Review of a minibinder against an Enterococcus sigma-70 family RNA polymerase sigma factor

Target sequence: MTEKQLELAKLAVKGNKTAYEELLIQEYDYIYRTAFLYLHSQEDALDAVQEATFQGMRTIRKLVQPEYFYTWFTRILIRTSGKILTKRGNTQQIPLEEVAVPIEDFSGSSETSMDLTEAMKKINQNYREVLQLFYYQDFSIKEISRLLKIPEGTVKTYLARGRQQLQQFLGGNYYE

Starting binder sequence: MRKLLEEIKKQMKHPEAMERLEELIERGGLTPEEFREIIKEFPDLSERDLILVLIAAIMFSPQ

Structure prediction before any mutation:
Amino acid sequence: MTEKQLELAKLAVKGNKTAYEELLIQEYDYIYRTAFLYLHSQEDALDAVQEATFQGMRTIRKLVQPEYFYTWFTRILIRTSGKILTKRGNTQQIPLEEVAVPIEDFSGSSETSMDLTEAMKKINQNYREVLQLFYYQDFSIKEISRLLKIPEGTVKTYLARGRQQLQQFLGGNYYE
Amino acid sequence: MRKLLEEIKKQMKHPEAMERLEELIERGGLTPEEFREIIKEFPDLSERDLILVLIAAIMFSPQ
Repeated sequence: MTEKQLELAKLAVKGNKTAYEELLIQEYDYIYRTAFLYLHSQEDALDAVQEATFQGMRTIRKLVQPEYFYTWFTRILIRTSGKILTKRGNTQQIPLEEVAVPIEDFSGSSETSMDLTEAMKKINQNYREVLQLFYYQDFSIKEISRLLKIPEGTVKTYLARGRQQLQQFLGGNYYE
Repeated sequence: MRKLLEEIKKQMKHPEAMERLEELIERGGLTPEEFREIIKEFPDLSERDLILVLIAAIMFSPQ
């Protein structure tokens, strides 16, 4: 966060809408990409950003320390994205039949024709969330624990399980 | 490890970002800071290529 962004955040927490909007505009690419990595859909990511922007405007006065503005907004964005993902999953996806027991990805030793990005979709949603927070957003285990309200030990377990699932879905032979 | 990197290289559609990514991995792995540098340096990464870079960051993180 730059010194200019901190000054804007101080204004935003006092209700200045222009400052609030400017903060989001300055980091729009990062904000959009956060939602996209969660939702894997441009349309849903734009909807999540729009909804998070609205919810943040309603609650910005509750932010005690302006220097945490982007962490605070990311929390809202992640919650909004999770709601959209839940609704979408009920609408289209694979009916839970066989997919609900996914552990052993039977294409693990399969060929190289697999789109690697599909492996990210197969990871348990909770594990994927923690992987994204740690590797993309560079949150510490302690920060992730506070954000998601889970113990630090659970965060570590989710990181390990998420990496393991990713390796399995990428087809273990790639990482000898 | 090399098989995964080769497959990412085949699927990546951004040669300059891929070259940068490969260089960093060969030096010892991709830190979160280096991942953010790639994202800033190549704002034209597609959403698909962004996911590929994220996979690399997870799987080739330093020790």

The site on the sigma factor is largely helical. It includes a patch around Tyr32, Arg33, Phe36 and Leu37, a hydrophobic surface formed by Leu116, Met120, Leu131, Leu166 and Leu170, and the aromatic pair Tyr135 and Tyr136. The 63-residue binder lays helix 4 across the site, with helix 1 beside target Leu116 and Tyr174, and helix 3 beside target Arg33 and Tyr136. All structures and binding effects here are computed rather than measured, and may be mistaken.

1. R48F/I58T changes binder helix 4, where Arg48 forms a salt bridge with target Asp115 and Ile58 sits among target Met120, Leu131, Tyr135 and Leu166. The candidate is predicted to bind far worse than the starting design, and no reliable binding arrangement emerges. Losing the charge pair and placing a hydroxyl in hydrophobic surroundings could both contribute.

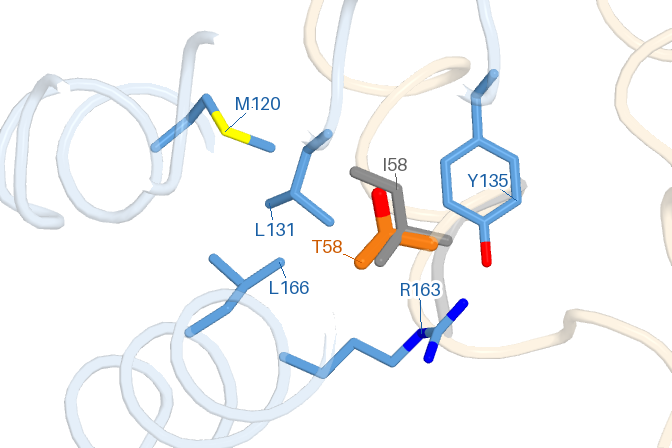
I58T beside target Met120, Leu131 and Leu166, with the old side chain gray, the new one orange and target residues blue. Here and below, any dashes link polar atoms that lie close in one sampled model; the text counts only contacts that most of the models share.

2. F42T/L52Y/I58R replaces the binder's loop residue Phe42, which grazes target Arg33; Leu52, which rests on target Leu116 and Thr117; and again Ile58. The predicted effect is strongly negative. The binder cannot be placed with confidence, plausibly because arginine brings a charge among nonpolar side chains, although the bulkier tyrosine may also fit poorly.

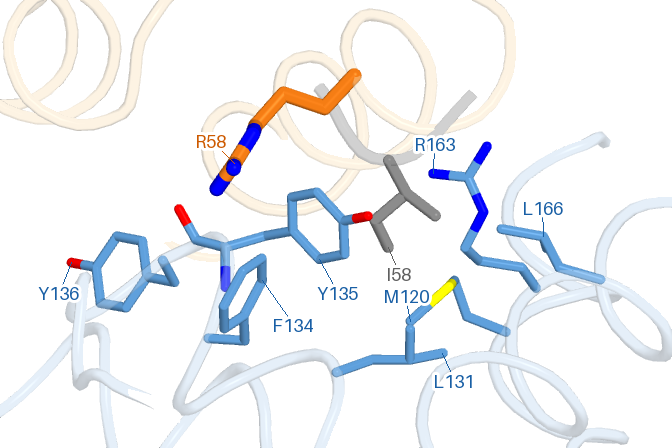
I58R, laid onto the earlier design's pose, among target Met120, Leu131, Tyr135 and Arg163.

3. E47D/I55V/I58T shortens three side chains on binder helix 4. Besides Ile58, these are Glu47, which hydrogen-bonds to target Tyr32 and Gln42, and Ile55, which touches target Leu116, Met120 and Leu170. This is a poorer predicted binder, so the starting design stays. Asp47 loses target Gln42, Val55 reaches only target Met120, and Thr58 gives up target Met120 and Tyr135. Thinner hydrophobic packing is a likely cost.

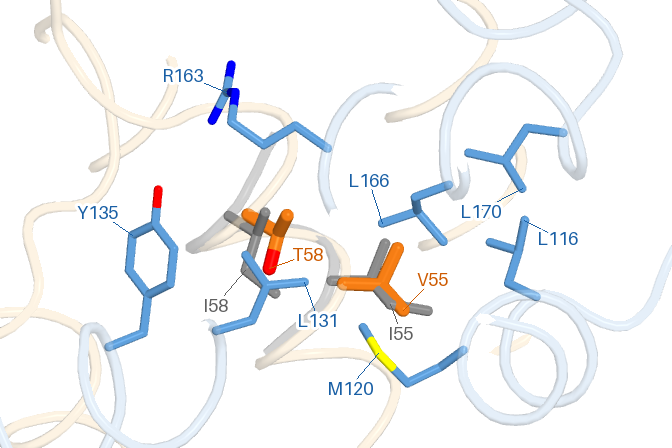
I58T and I55V against target Leu116, Met120, Tyr135 and Leu170.

4. F42L/E47D revisits the binder's Phe42, at the fringe of target Arg33, and Glu47, bonded to target Tyr32 and Gln42. The pair is predicted to improve binding and becomes the best design so far. The Leu42 backbone hydrogen-bonds to target Arg33, while Asp47 keeps target Tyr32 and Phe36. The new bond may help, though neither substitution is tested alone, and contact with target Gln42 appears dispensable.

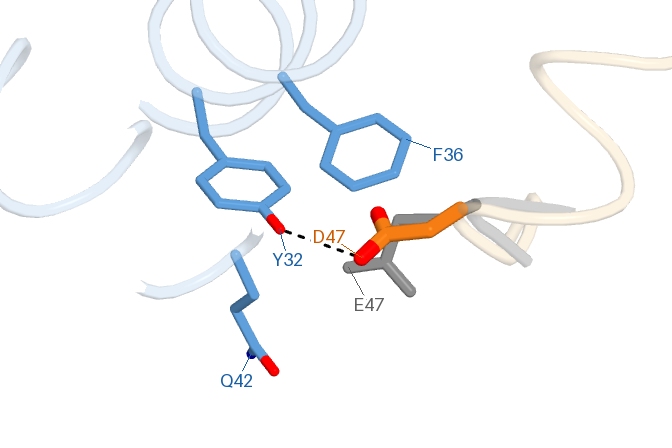
E47D with target Tyr32, Phe36 and Gln42.

5. E7Q/L45I alters binder Glu7 in helix 1, which bonds to target Ser113 and touches Leu116 and Tyr174, and binder Leu45, whose loop backbone bonds to target Arg33. Predicted binding is essentially unchanged, and neither is kept. Gln7 retains only target Tyr174, and Ile45 merely brushes target Arg33, suggesting that the lost contacts matter little.

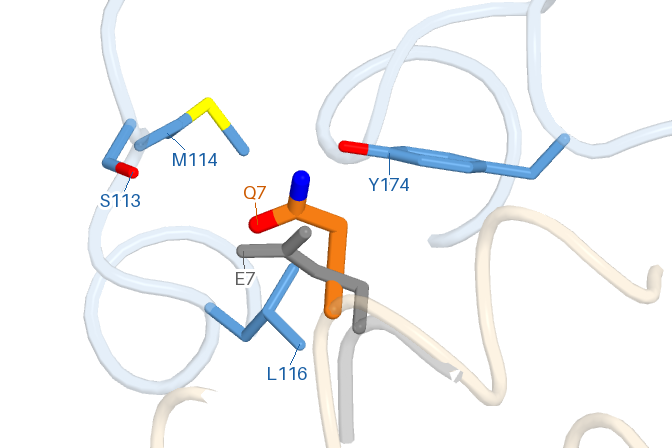
E7Q near target Ser113, Leu116 and Tyr174.

6. M1P/P32A/L50F spans the binder: Met1 touches target Tyr175, Pro32 in helix 3 meets target Tyr135 and Asp138, and Leu50 in helix 4 lies against target Arg33 and Leu37. The candidate is predicted to bind better, and all three substitutions carry forward. Phe50 keeps leucine's partners and adds target Tyr136, while Pro1 and Ala32 retain their tyrosine contacts. Binder Arg36 and Met59 gain hydrogen bonds to target Tyr135 and Tyr175, respectively, though some contacts disappear, including the Leu42 bond. The ring may help by bridging two parts of the site.

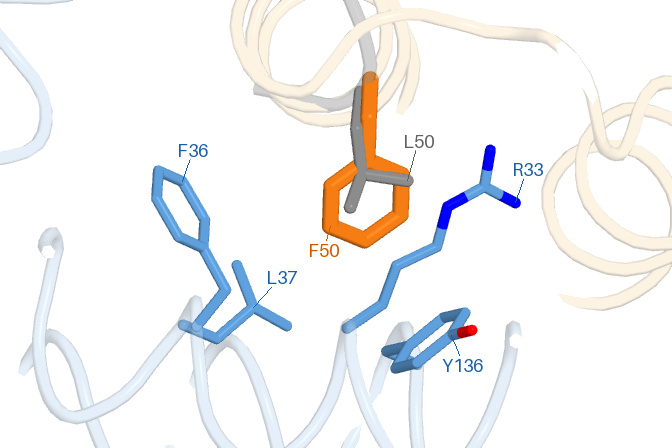
L50F among target Arg33, Phe36, Leu37 and Tyr136.

7. F50L/M59L removes the binder's ring beside target Tyr136 and replaces Met59 of helix 4, which contacts target Leu166, Gln167, Leu170 and Tyr175. The predicted effect is negative. Leu50 no longer reaches target Tyr136, and Leu59 loses target Leu170 and Tyr175. Leucine seems to lack the necessary reach at one or both positions.

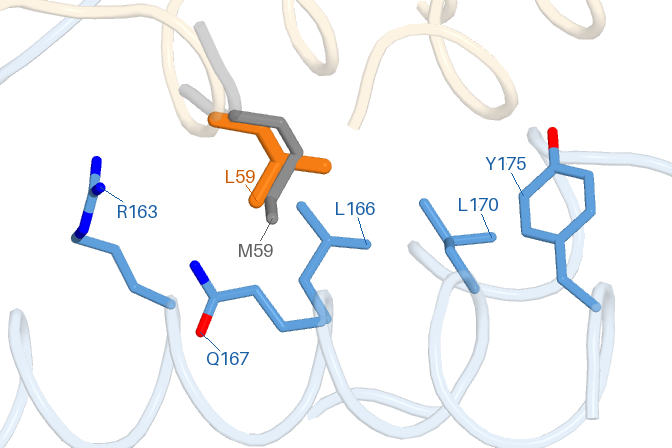
M59L with target Leu166, Gln167, Leu170 and Tyr175.

8. P1F/F35L changes binder Pro1, next to target Tyr175, and Phe35 in helix 3, which leans on target Tyr135 and Tyr136. The result is a much poorer predicted binder, with no dependable model of the complex. Lost aromatic packing at position 35 is one possible cause, and added bulk at the terminus is another.

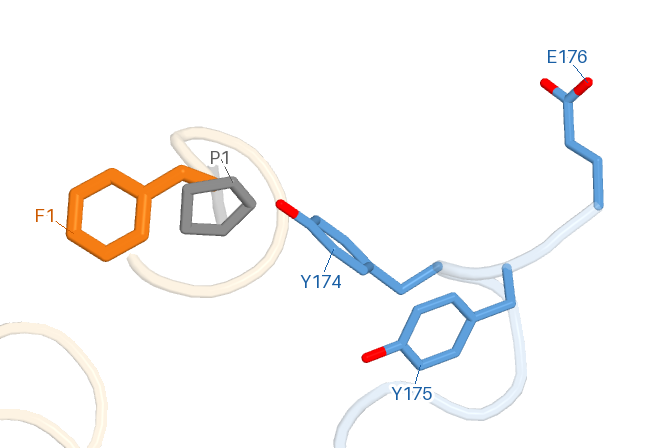
P1F near target Tyr174, Tyr175 and Glu176.

9. E7K/D47R reverses two binder charges, at Glu7, which touches target Leu116, and Asp47, which bonds to target Tyr32 and contacts Phe36. This is predicted to impair binding severely. Lys7 keeps its partner and adds target Tyr174, whereas Arg47 loses target Tyr32 entirely. Binder Arg36 also loses its bond to target Tyr135. Position 47 is the likelier problem, since arginine's side chain cannot accept a hydrogen bond from tyrosine as a carboxylate can.

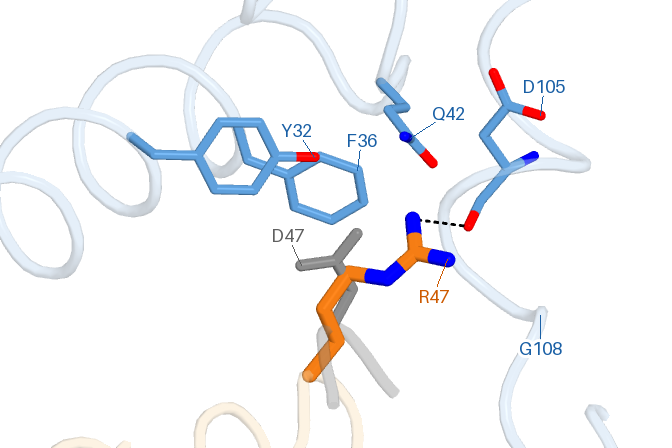
D47R with target Tyr32, Phe36 and Gln42.

10. K3D/Q11Y/F50M replaces binder Lys3, against target Tyr174; Gln11 in helix 1, bonded to the backbone of target Met114 and Leu116; and Phe50, beside target Tyr136. The candidate is predicted to bind far worse. Asp3 makes only glancing contact, Tyr11 loses the bond to target Leu116, and Met50 trades target Tyr136 for Phe36. These losses may add up.

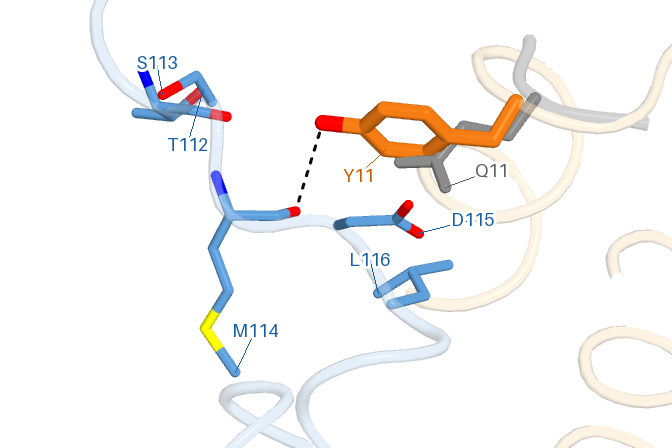
Q11Y beside target Met114, Asp115 and Leu116.

11. K9R/R48K swaps basic residues at binder Lys9, which has no lasting target contact, and Arg48, the partner of target Asp115. The predicted effect is neutral, and the pair is not adopted. Arg9 stays off the interface and Lys48 loses the salt bridge, while binder Leu4 gains a backbone bond with target Tyr174. Either the bridge is worth little or that gain offsets it.

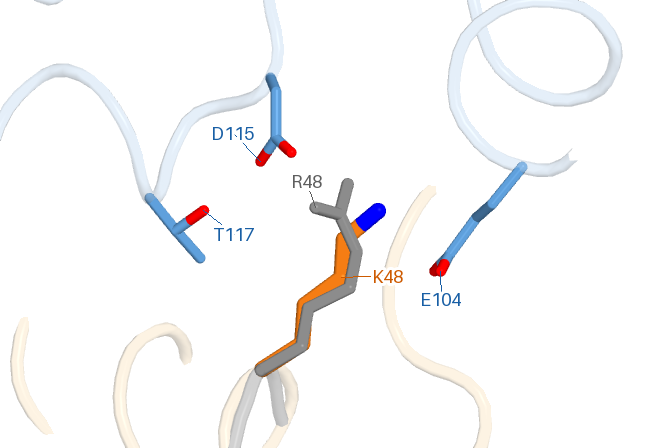
R48K near target Glu104, Asp115 and Thr117.

12. E7N/F50I changes binder Glu7, on target Leu116, and Phe50, which spans target Arg33, Leu37 and Tyr136. This is a poorer predicted binder. Asn7 keeps its contact, but Ile50 misses target Tyr136, and binder Phe35 and Arg36 lose interactions with target Tyr135. Leucine, methionine and isoleucine all fail to reach Tyr136 from position 50, which argues for the ring, although each comes with other substitutions.

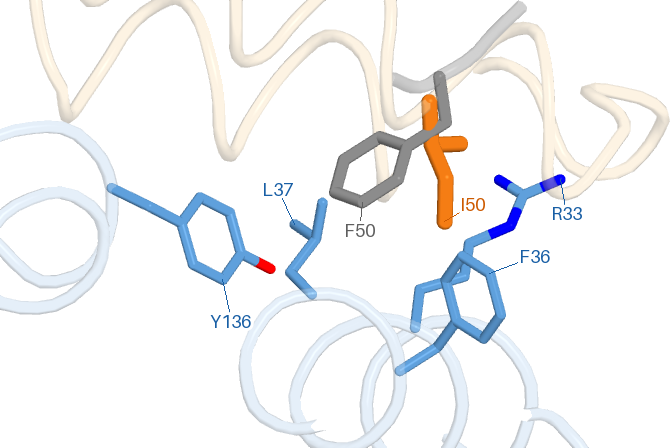
F50I among target Arg33, Leu37 and Tyr136.

13. L4W/Q11L alters binder helix 1, where Leu4 nestles among target Leu116, Leu170 and Tyr174, and Gln11 bonds to the target backbone at Met114 and Leu116. The predicted effect is strongly negative. Trp4 exchanges target Leu116 for Gln167, and Leu11 cannot make either hydrogen bond. An oversized ring, the missing bonds or both could be responsible.

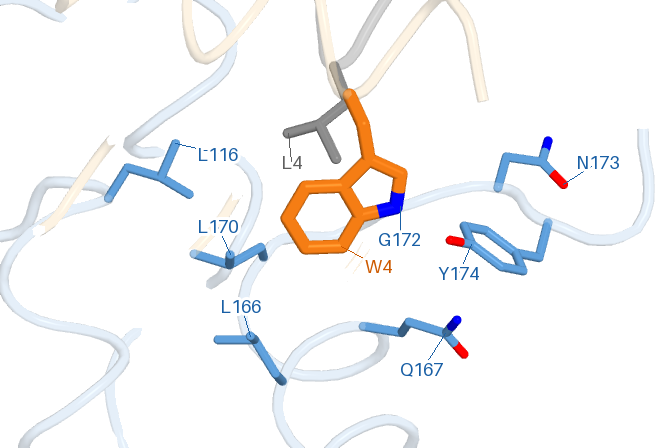
L4W with target Leu116, Gln167, Leu170 and Tyr174.

14. R36A/M59V/Q63N truncates Arg36 in binder helix 3, which bonds to the backbone of target Phe134 and Tyr135 and pairs with target Asp138. It also shortens binder Met59, lying along target Leu166, Gln167, Leu170 and Tyr175, and the unengaged Gln63. The candidate is predicted to bind worse. Ala36 has no stable partner, Val59 retains only target Tyr175, and Asn63 hardly reaches target Arg163. The first two losses probably dominate.

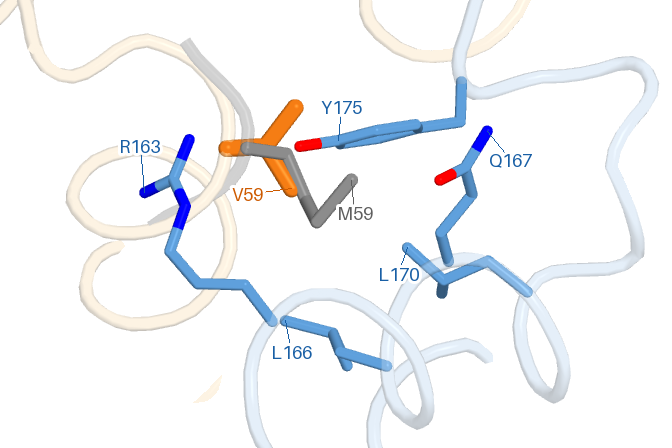
M59V beside target Leu166, Gln167, Leu170 and Tyr175.

15. Q11L/I39V again replaces the binder glutamine bonded to target Met114 and Leu116, this time together with Ile39 of helix 3, which touches target Arg33 and Tyr136. Predicted binding holds about level, and the best design so far stays. Leu11 still rests on target Leu116 without the bonds, and Val39 keeps target Tyr136 and a backbone bond to Arg33. This tolerance points to L4W as the main liability in candidate 13.

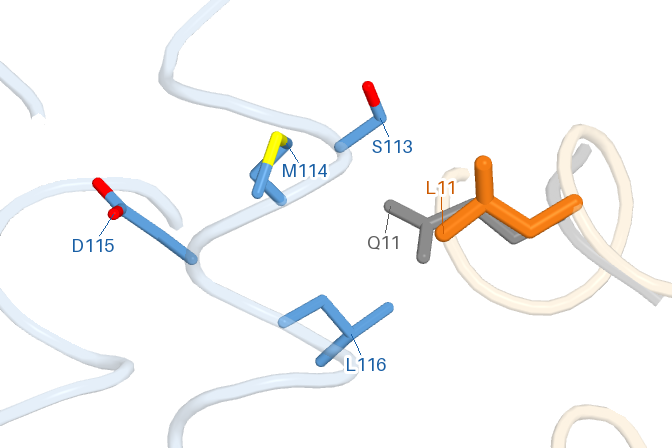
Q11L near target Met114, Asp115 and Leu116.

16. L21I/S61D changes Leu21 in binder helix 2, which makes no regular target contact, and Ser61 in the binder's tail, which hydrogen-bonds to target Tyr135. The pair is predicted to improve binding and is carried forward. Asp61 keeps the bond and also packs against that tyrosine, while Ile21 remains uninvolved and binder Met59 lets go of target Tyr175. Closer engagement of Tyr135 may explain the gain, but an indirect effect of Ile21 cannot be excluded.

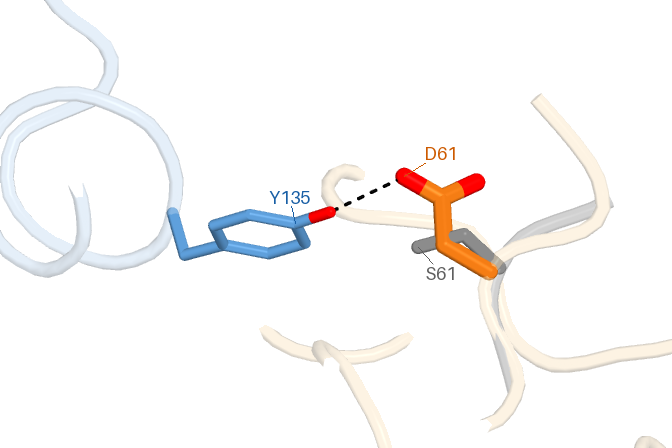
S61D with target Tyr135.

17. E19D/I39L/R48K makes conservative changes at binder Glu19, off the interface in helix 2; Ile39, against target Arg33 and Tyr136; and Arg48, paired with target Asp115. Together they are predicted to impair binding. Asp19 stays clear, Leu39 loses target Arg33, Lys48 loses the salt bridge, and helix 3 loosens its hold on target Tyr135. Since R48K is tolerated in candidate 11, position 39 is suspect, and may prefer the beta branching of isoleucine or valine.

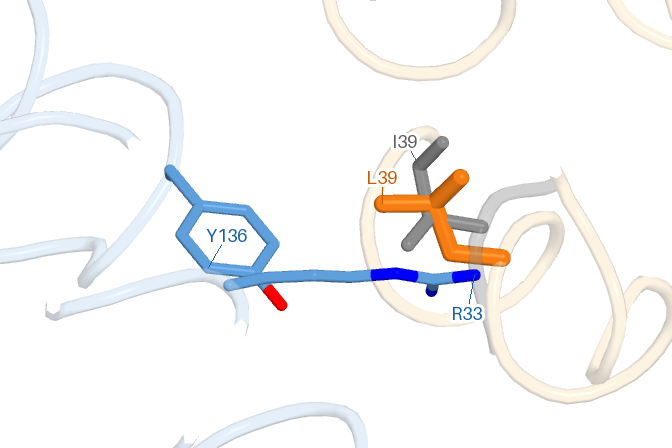
I39L with target Arg33 and Tyr136.

18. A32Q/A57V enlarges two binder alanines, in helices 3 and 4, that both touch target Tyr135. The candidate is predicted to bind worse. Both new residues keep that contact, and Gln32 bonds to the backbone of target Phe134, but binder Arg36 loses its bonds to target Phe134 and Tyr135. The larger side chains may displace the arginine.

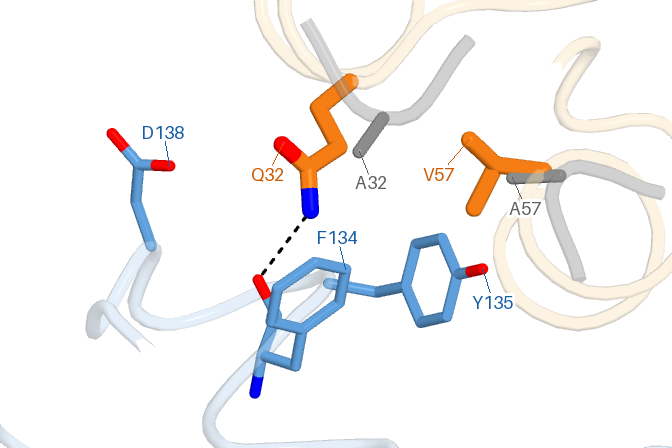
A32Q and A57V near target Phe134, Tyr135 and Asp138.

The best design overall is candidate 16, carrying M1P/L21I/P32A/F42L/E47D/L50F/S61D. It is predicted to bind far better than the starting design, and its interface is modelled with confidence.

Final binder sequence: PRKLLEEIKKQMKHPEAMERIEELIERGGLTAEEFREIIKELPDLSDRDFILVLIAAIMFDPQ

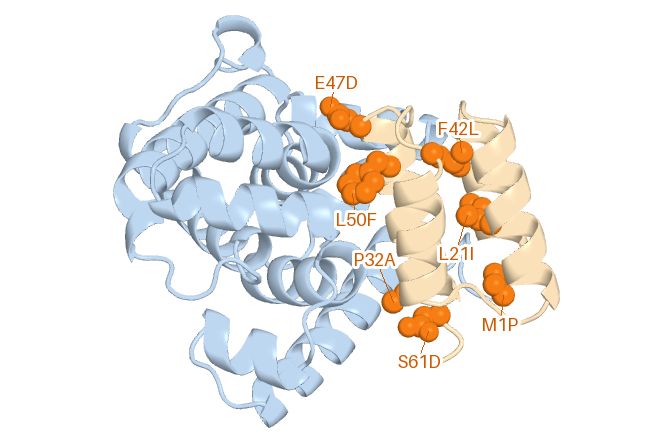
The final complex, with the target pale blue, the binder pale orange and side chains that differ from the start as orange spheres.

The predictions favor a full hydrophobic face on binder helix 4, with Ile51, Leu52, Ile55, Ile58 and Met59 covering the surface around target Leu116, Met120, Leu131, Leu166 and Leu170. On the same helix, they favor phenylalanine at 50 to link target Arg33 and Leu37 with Tyr136, and a carboxylate at 47 for target Tyr32. Around target Tyr135 and Tyr136, the preferred binder has aromatic Phe35, a beta-branched residue at 39, Asp61, and small residues at 32 and 57, which seem to leave room for Arg36 to reach the target backbone and Asp138. On helix 1, leucine at 4 suits target Leu116 and Tyr174.

The predictions disfavor polar or charged residues at binder position 58, shorter side chains at 36, 55 and 59, nonaromatic ones at 35 and 50, arginine at 47 and tryptophan at 4. The polar contacts of Glu7, Gln11 and Arg48 look more negotiable. Because every candidate combines substitutions, each of these preferences remains an inference.